Client: The target is a type II restriction endonuclease, or possibly one domain of it: MLIQKVKTAIKVGDFILRRNHRNKIDLKYLSALSLKILTDDIARIYLFVEDGIIKKIGGSTSKGGIKSTMSFYTSAMTGSPGVPRFILHLLVEKSLKKGSKMELFMITSPKTLATVNGLFGSKKVEIASFKEMEDLCKFDYYSRKNKYPDWNFQENHQPYPADLAKKHVLYHQKRLRSRQKKK

The starting design is a 65-residue minibinder: SENIDFIKEAAVQMKKDDKGNFTDDVTLEETISFIRFAARVVGMKDLTDDDVQEILDYVEEERRQ

A model of the two together, with the target as the first chain:
Amino acid sequence: MLIQKVKTAIKVGDFILRRNHRNKIDLKYLSALSLKILTDDIARIYLFVEDGIIKKIGGSTSKGGIKSTMSFYTSAMTGSPGVPRFILHLLVEKSLKKGSKMELFMITSPKTLATVNGLFGSKKVEIASFKEMEDLCKFDYYSRKNKYPDWNFQENHQPYPADLAKKHVLYHQKRLRSRQKKK
Amino acid sequence: SENIDFIKEAAVQMKKDDKGNFTDDVTLEETISFIRFAARVVGMKDLTDDDVQEILDYVEEERRQ
Repeated sequence: MLIQKVKTAIKVGDFILRRNHRNKIDLKYLSALSLKILTDDIARIYLFVEDGIIKKIGGSTSKGGIKSTMSFYTSAMTGSPGVPRFILHLLVEKSLKKGSKMELFMITSPKTLATVNGLFGSKKVEIASFKEMEDLCKFDYYSRKNKYPDWNFQENHQPYPADLAKKHVLYHQKRLRSRQKKK
Repeated sequence: SENIDFIKEAAVQMKKDDKGNFTDDVTLEETISFIRFAARVVGMKDLTDDDVQEILDYVEEERRQ
């Protein structure tokens, strides 16, 4: 699905290669975007876009906004990363190395609160969570393509690319060996 | 298969130091846990106890050489 068909998305930045660093990619944010847009912790859907084609749909409400969310992927070669963010980091690197343009897009919705009554009073509750937004975006994609984006492996019930999955295993093995040596 | 061969070699290397010498720093329990983890990450179904034992036997054979 081409990103130009998605009217609700704004471009946030460009992925770039890093040289001489454990983390292989970084994100250069558009200078026209305010710090408020980049750090607002409202519900957001992010789109990884390769050469104008949507490759991944994800969502977040974590503190620090889209910048904090993207640090999860750009710093994935540190600590003990889970498989999904490790694989995505390497997919972006591979795409950039073959000369493709990798872009980040974002969809946001205004924070909406509803009053919910209890036994002795009421409480304001956020109605539109990132999960509802993410589910809608994924279903909209699926309705048009009869599958999820290529890098949404879990939703497509597909194994991760074998070469990248093996790299994750070797990363974990190396960390375990390093911990044993320090004892 | 190809995935099992990968796991065998990864398990052998987990039992070695940076100089290539076998050590006892990684326990049997840790080795079994790693084998099962690696199988899941590469998309295999859960390994049987016989599959795990085959991998452990390979590691022991490499250690004895």

Where do they meet?

Consultant: Mainly along a helical stretch of the target from A165 to K181, with V83 nearby. The binder faces it with its first two helices and the loop between them. All structures and binding effects here are computed estimates, and none has been tested experimentally.

Client: What happens with Q to Y at position 13 and D to Y at position 17? Both binder residues make backbone hydrogen bonds to target R177.

Consultant: The variant ranks far lower than the start, and no reliable binding arrangement emerges. Tyrosine has the same backbone atoms, but two bulky rings may distort the segment presenting them. Neither edit can be blamed separately.

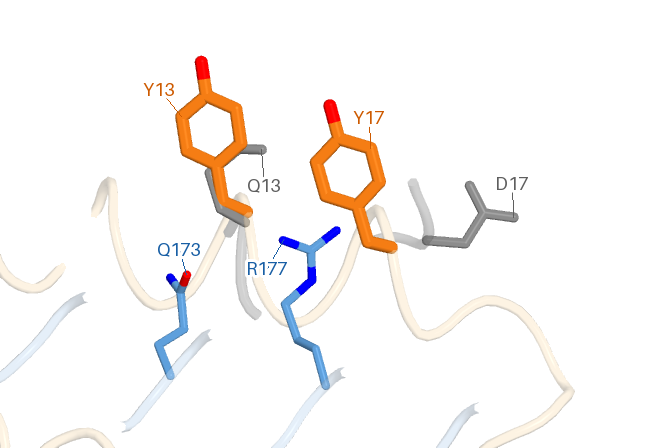
Q to Y at position 13 and D to Y at position 17 on the earlier pose, with old side chains gray, new ones orange, and target Q173 and R177 blue. The close-ups each come from a single predicted structure, whose polar contacts are dashed; the text counts only contacts that most of the models share.

Client: And A to S at position 10 with V to M at position 41? A10's backbone hydrogen-bonds to target Q173, while V41 rests against target V83, A165 and V169.

Consultant: Computed binding goes down sharply, leaving the binder's placement uncertain. Serine could weaken the first helix, or methionine could be too long for valine's space.

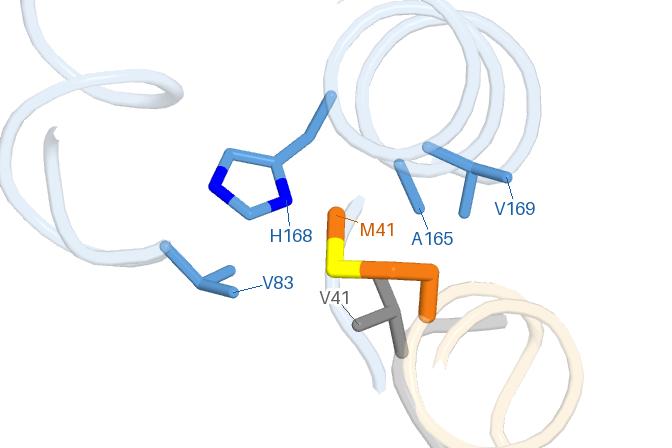
V to M at position 41 on the earlier pose, beside target V83, A165, H168 and V169.

Client: What about N to W at position 3 with F to Q at position 6? N3 grazes target K166, and F6 lies against target K166, V169 and L170.

Consultant: That pair comes out far behind in the prediction, without a dependable pose. Replacing a ring with a polar amide over hydrophobic residues is a plausible cause, though the tryptophan may contribute.

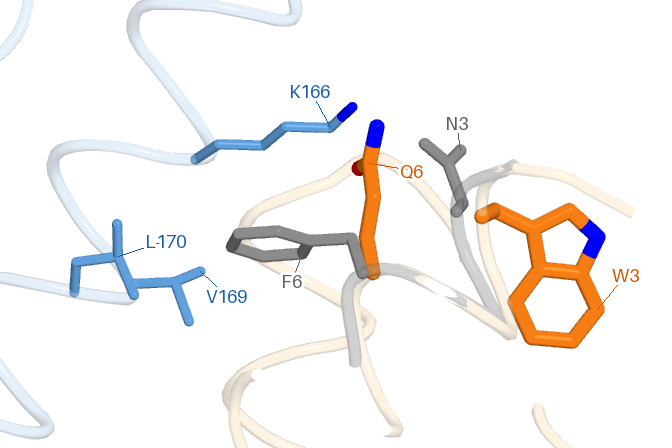
F to Q at position 6 and N to W at position 3 on the earlier pose, near target K166, V169 and L170.

Client: How does K to D at position 16 fare? This loop lysine's backbone hydrogen-bonds to target R177.

Consultant: It ranks about the same, so the start remains the current lead. The binder sits differently, however: D16 contacts target F72, G82, P84 and R85, hydrogen-bonds to the backbone of G82 and R85, and forms a salt bridge with R85. This seems to trade one arrangement for a comparable one.

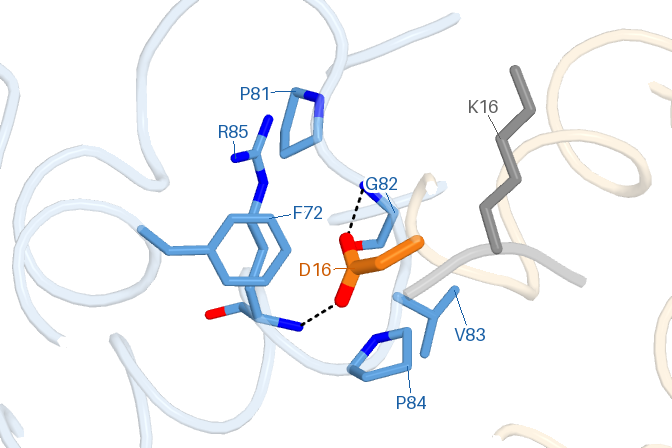
K to D at position 16, with the old binder laid onto the new pose near target F72, G82, P84 and R85.

Client: And V to F at position 26? That loop valine only brushes target Q180.

Consultant: Computed binding goes up, and this becomes the current lead. F26 lies against target L176, R177 and Q180. The larger ring probably spans a gap, covering the leucine and the carbon stems of the two polar side chains.

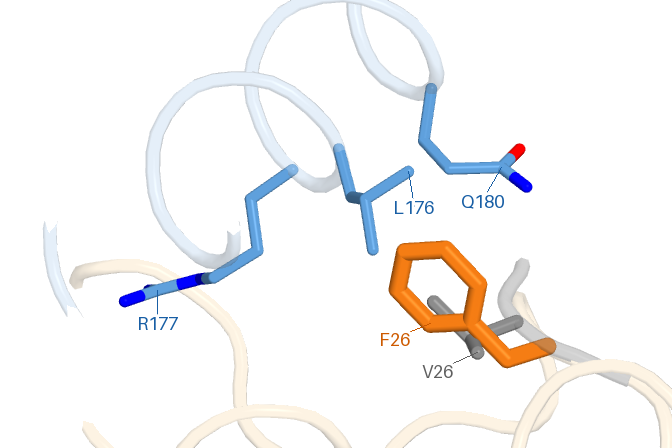
V to F at position 26, beside target L176, R177 and Q180.

Client: What of V to L at position 42, in the second helix? The valine just reaches target A165, K166 and V169.

Consultant: The variant ranks higher, and the edit is carried forward. L42 settles against target A165 and K166, suggesting that one extra carbon turns glancing contact into useful packing. Binder D17 loses its backbone hydrogen bond to target R177 in this model.

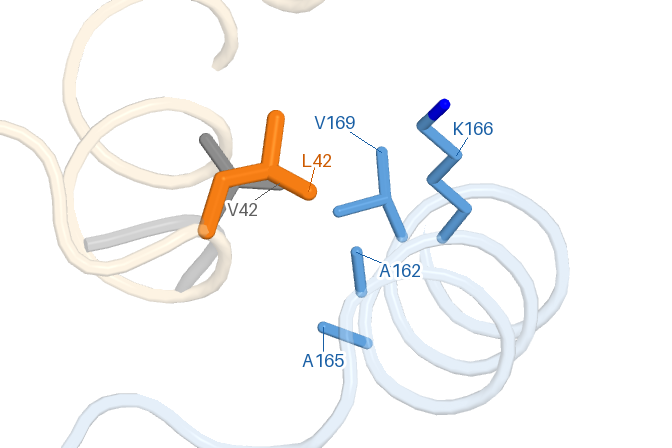
V to L at position 42, beside target A162, A165, K166 and V169.

Client: How about L to F at position 47, a loop residue with no consistent target contact?

Consultant: It is predicted to be helpful, and joins F26 and L42 in the current lead. F47 makes no lasting contact with the target either, so its contacts don't explain the gain.

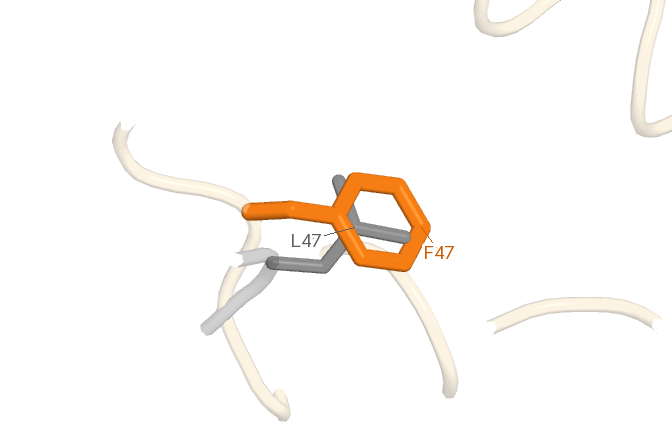
L to F at position 47, with no target residue close enough to draw.

Client: Take F to Y at position 6 with D to L at position 17. F6 covers target K166, V169 and L170, and in the current lead D17's backbone again bonds to target R177.

Consultant: This ranks far lower, and the binder cannot be placed reliably. Tyrosine's hydroxyl may be costly to bury, or leucine may unsettle the loop. The pairing leaves both possibilities open.

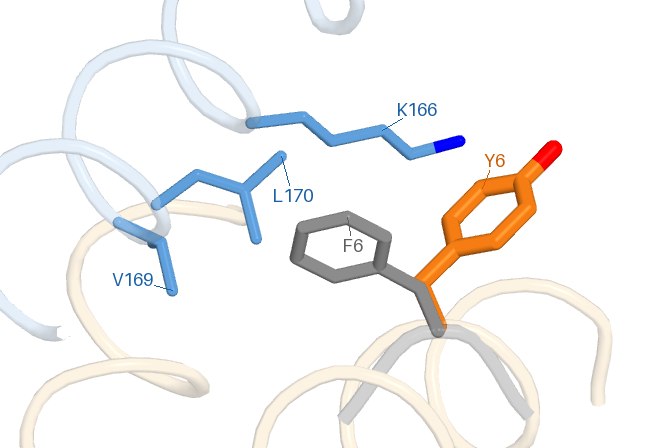
F to Y at position 6 on the earlier pose, beside target K166, V169 and L170.

Client: What does F to R at position 34 do? That ring extends from the second helix onto target V169, H172 and Q173.

Consultant: It is predicted to be very harmful. R34 gives up those contacts and touches target L176 instead. A flexible, charged side chain is probably a poor substitute for a hydrophobic ring in the middle of the interface.

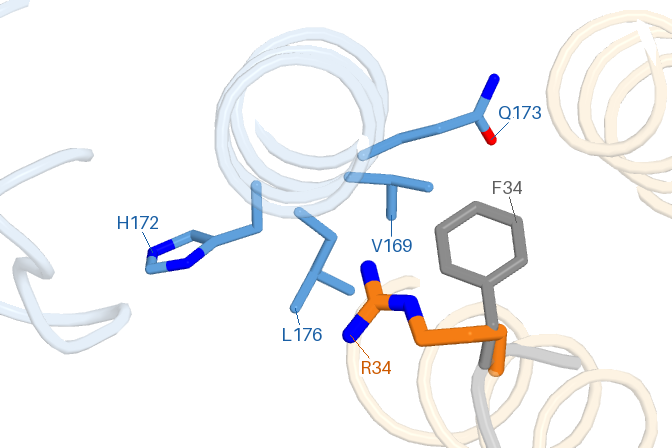
F to R at position 34, near target V169, H172, Q173 and L176.

Client: And M to L at position 14 with D to N at position 25? M14 leans on target Q173, while D25 touches target Q180 and makes a backbone hydrogen bond to it.

Consultant: Computed binding goes down steeply, with no trustworthy pose. Removing a negative charge near the target's positively charged stretch could matter, as could reshaping position 14. This variant alone cannot separate them.

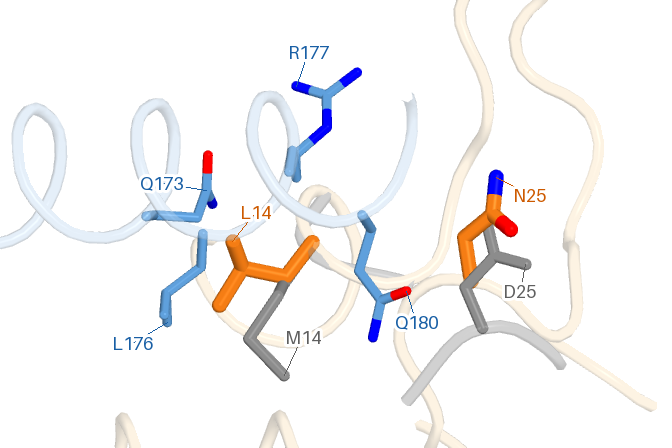
D to N at position 25 and M to L at position 14 on the earlier pose, near target Q173, L176, R177 and Q180.

Client: What about A to I at position 38? The alanine sits against target V169.

Consultant: The variant falls far behind the current lead in the prediction, and its placement is uncertain. Alanine's methyl group likely fills the available room, so a branched isoleucine would push the helices apart.

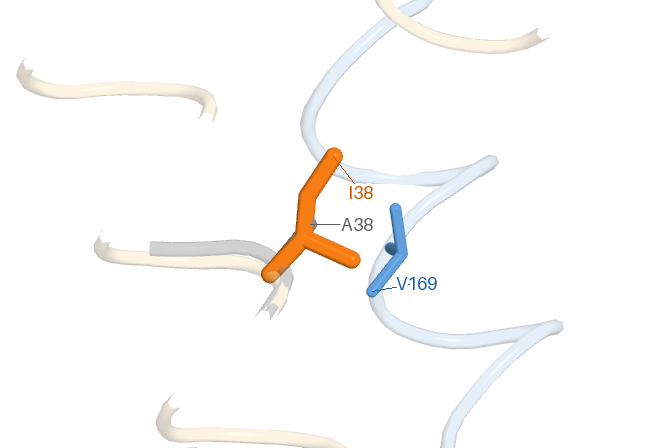
A to I at position 38, beside target V169.

Client: Suppose M to L at position 14 comes with R to K at position 64. M14 contacts target Q173, and R64, in the third helix, has no regular partner on the target.

Consultant: This comes out ahead in the prediction, and both edits enter the current lead. L14 keeps target Q173 and adds L176. That hydrophobic contact is the likelier explanation, although neither edit is isolated. It also suggests that the earlier pair's loss comes from N25, alone or combined with L14.

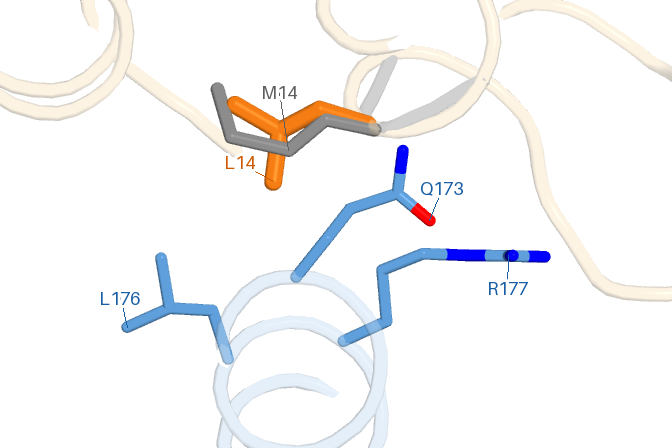
M to L at position 14, beside target Q173, L176 and R177.

Client: How does V to W at position 41 do? The valine now nestles among target V83, A165, H168 and V169.

Consultant: It ranks much lower, with no convincing bound arrangement. Tryptophan probably overfills this recess, a reading that also fits the earlier variant containing methionine here.

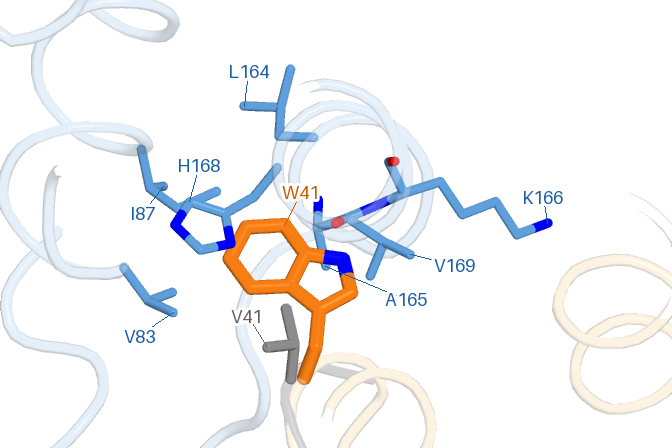
V to W at position 41 on the earlier pose, among target residues including V83, A165, H168 and V169.

Client: And N to K at position 21, a loop residue without sustained target contact?

Consultant: It is predicted to be harmless but brings no clear gain, so the current lead keeps N21. Lysine also finds no steady partner, which may be why the added charge matters little.

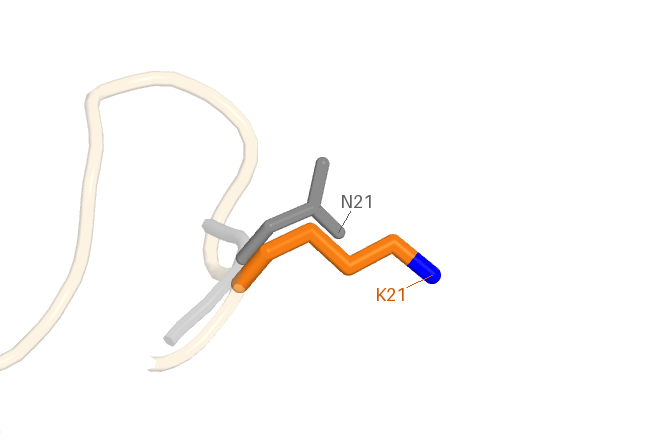
N to K at position 21, with no target residue near enough to show.

Client: What happens with F to V at position 34, replacing the ring against target V169, H172 and Q173?

Consultant: Computed binding goes down a long way. V34 retains only target Q173. Binder L14 also loses target L176, and binder D17 loses its hydrogen bond to target R177. Together with the arginine result, this suggests that the position needs both hydrophobicity and the ring's reach.

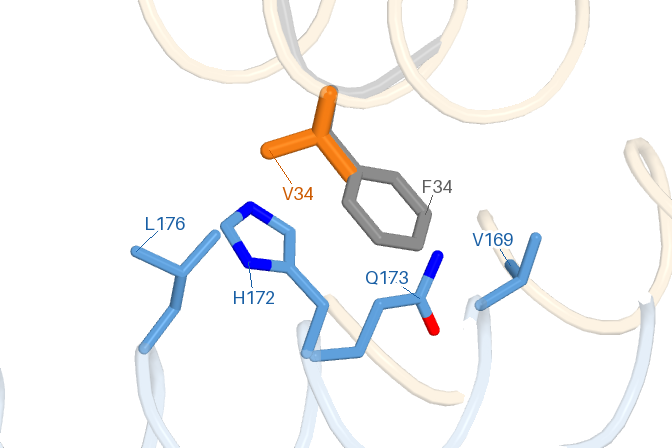
F to V at position 34, near target V169, H172, Q173 and L176.

Client: And F to M at position 6 with F to D at position 26? F6 meets target K166, V169 and L170, and F26 meets target L176, R177 and Q180.

Consultant: The pair is predicted to be strongly harmful, leaving no well-defined pose. Methionine lacks the ring's flat surface, and aspartate is poorly suited to covering a leucine, so either or both could be responsible.

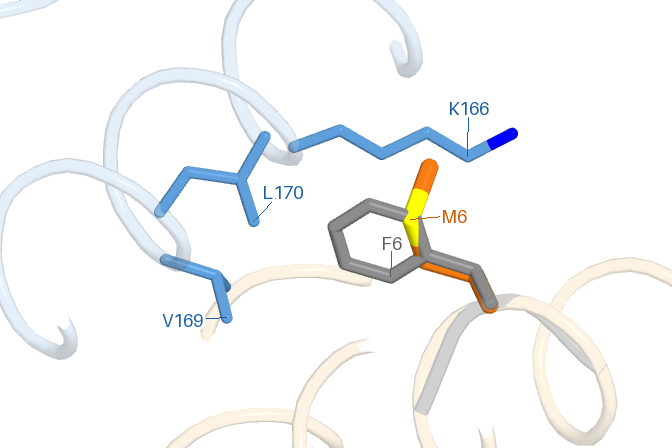
F to M at position 6 on the earlier pose, beside target K166, V169 and L170.

Client: Which design ranks highest overall?

Consultant: The one carrying L14, F26, L42, F47 and K64. It ranks far higher than the start, and its confidently predicted interface also includes a salt bridge from binder E2 to target K166. Its sequence is: SENIDFIKEAAVQLKKDDKGNFTDDFTLEETISFIRFAARVLGMKDFTDDDVQEILDYVEEERKQ

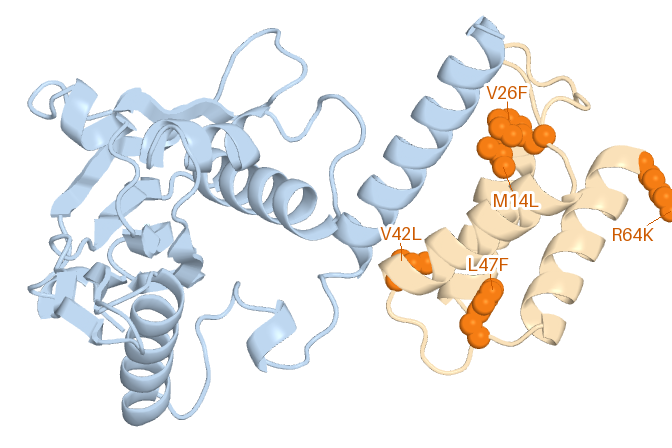
The final complex, with the target pale blue, the binder pale orange, and side chains that differ from the start as orange spheres.

Client: So what does this target want from a binder?

Consultant: The predictions favor hydrophobic side chains sized to each spot along the target's helix. Binder F6 and F34 flank target V169, and binder F37, which no variant alters, covers target H168 and H172. Small residues suit the apparently tight spots: alanine at 38 and valine at 41. More reach is favored where contact is marginal, with phenylalanine at 26 and leucine at 42, and leucine probably suits 14.

Polar contacts complete the modeled interface. The backbone of binder A10 bonds to target Q173, those of K16 and D17 to target R177, and that of D25 to target Q180, while acidic D18 pairs with target R177 and K181.

The predictions argue against enlarging 38 or 41, and against shrinking or charging 34. Less certainly, since the evidence comes from paired edits, they also disfavor replacing F6, putting bulky residues at 17, or removing the charge at 25.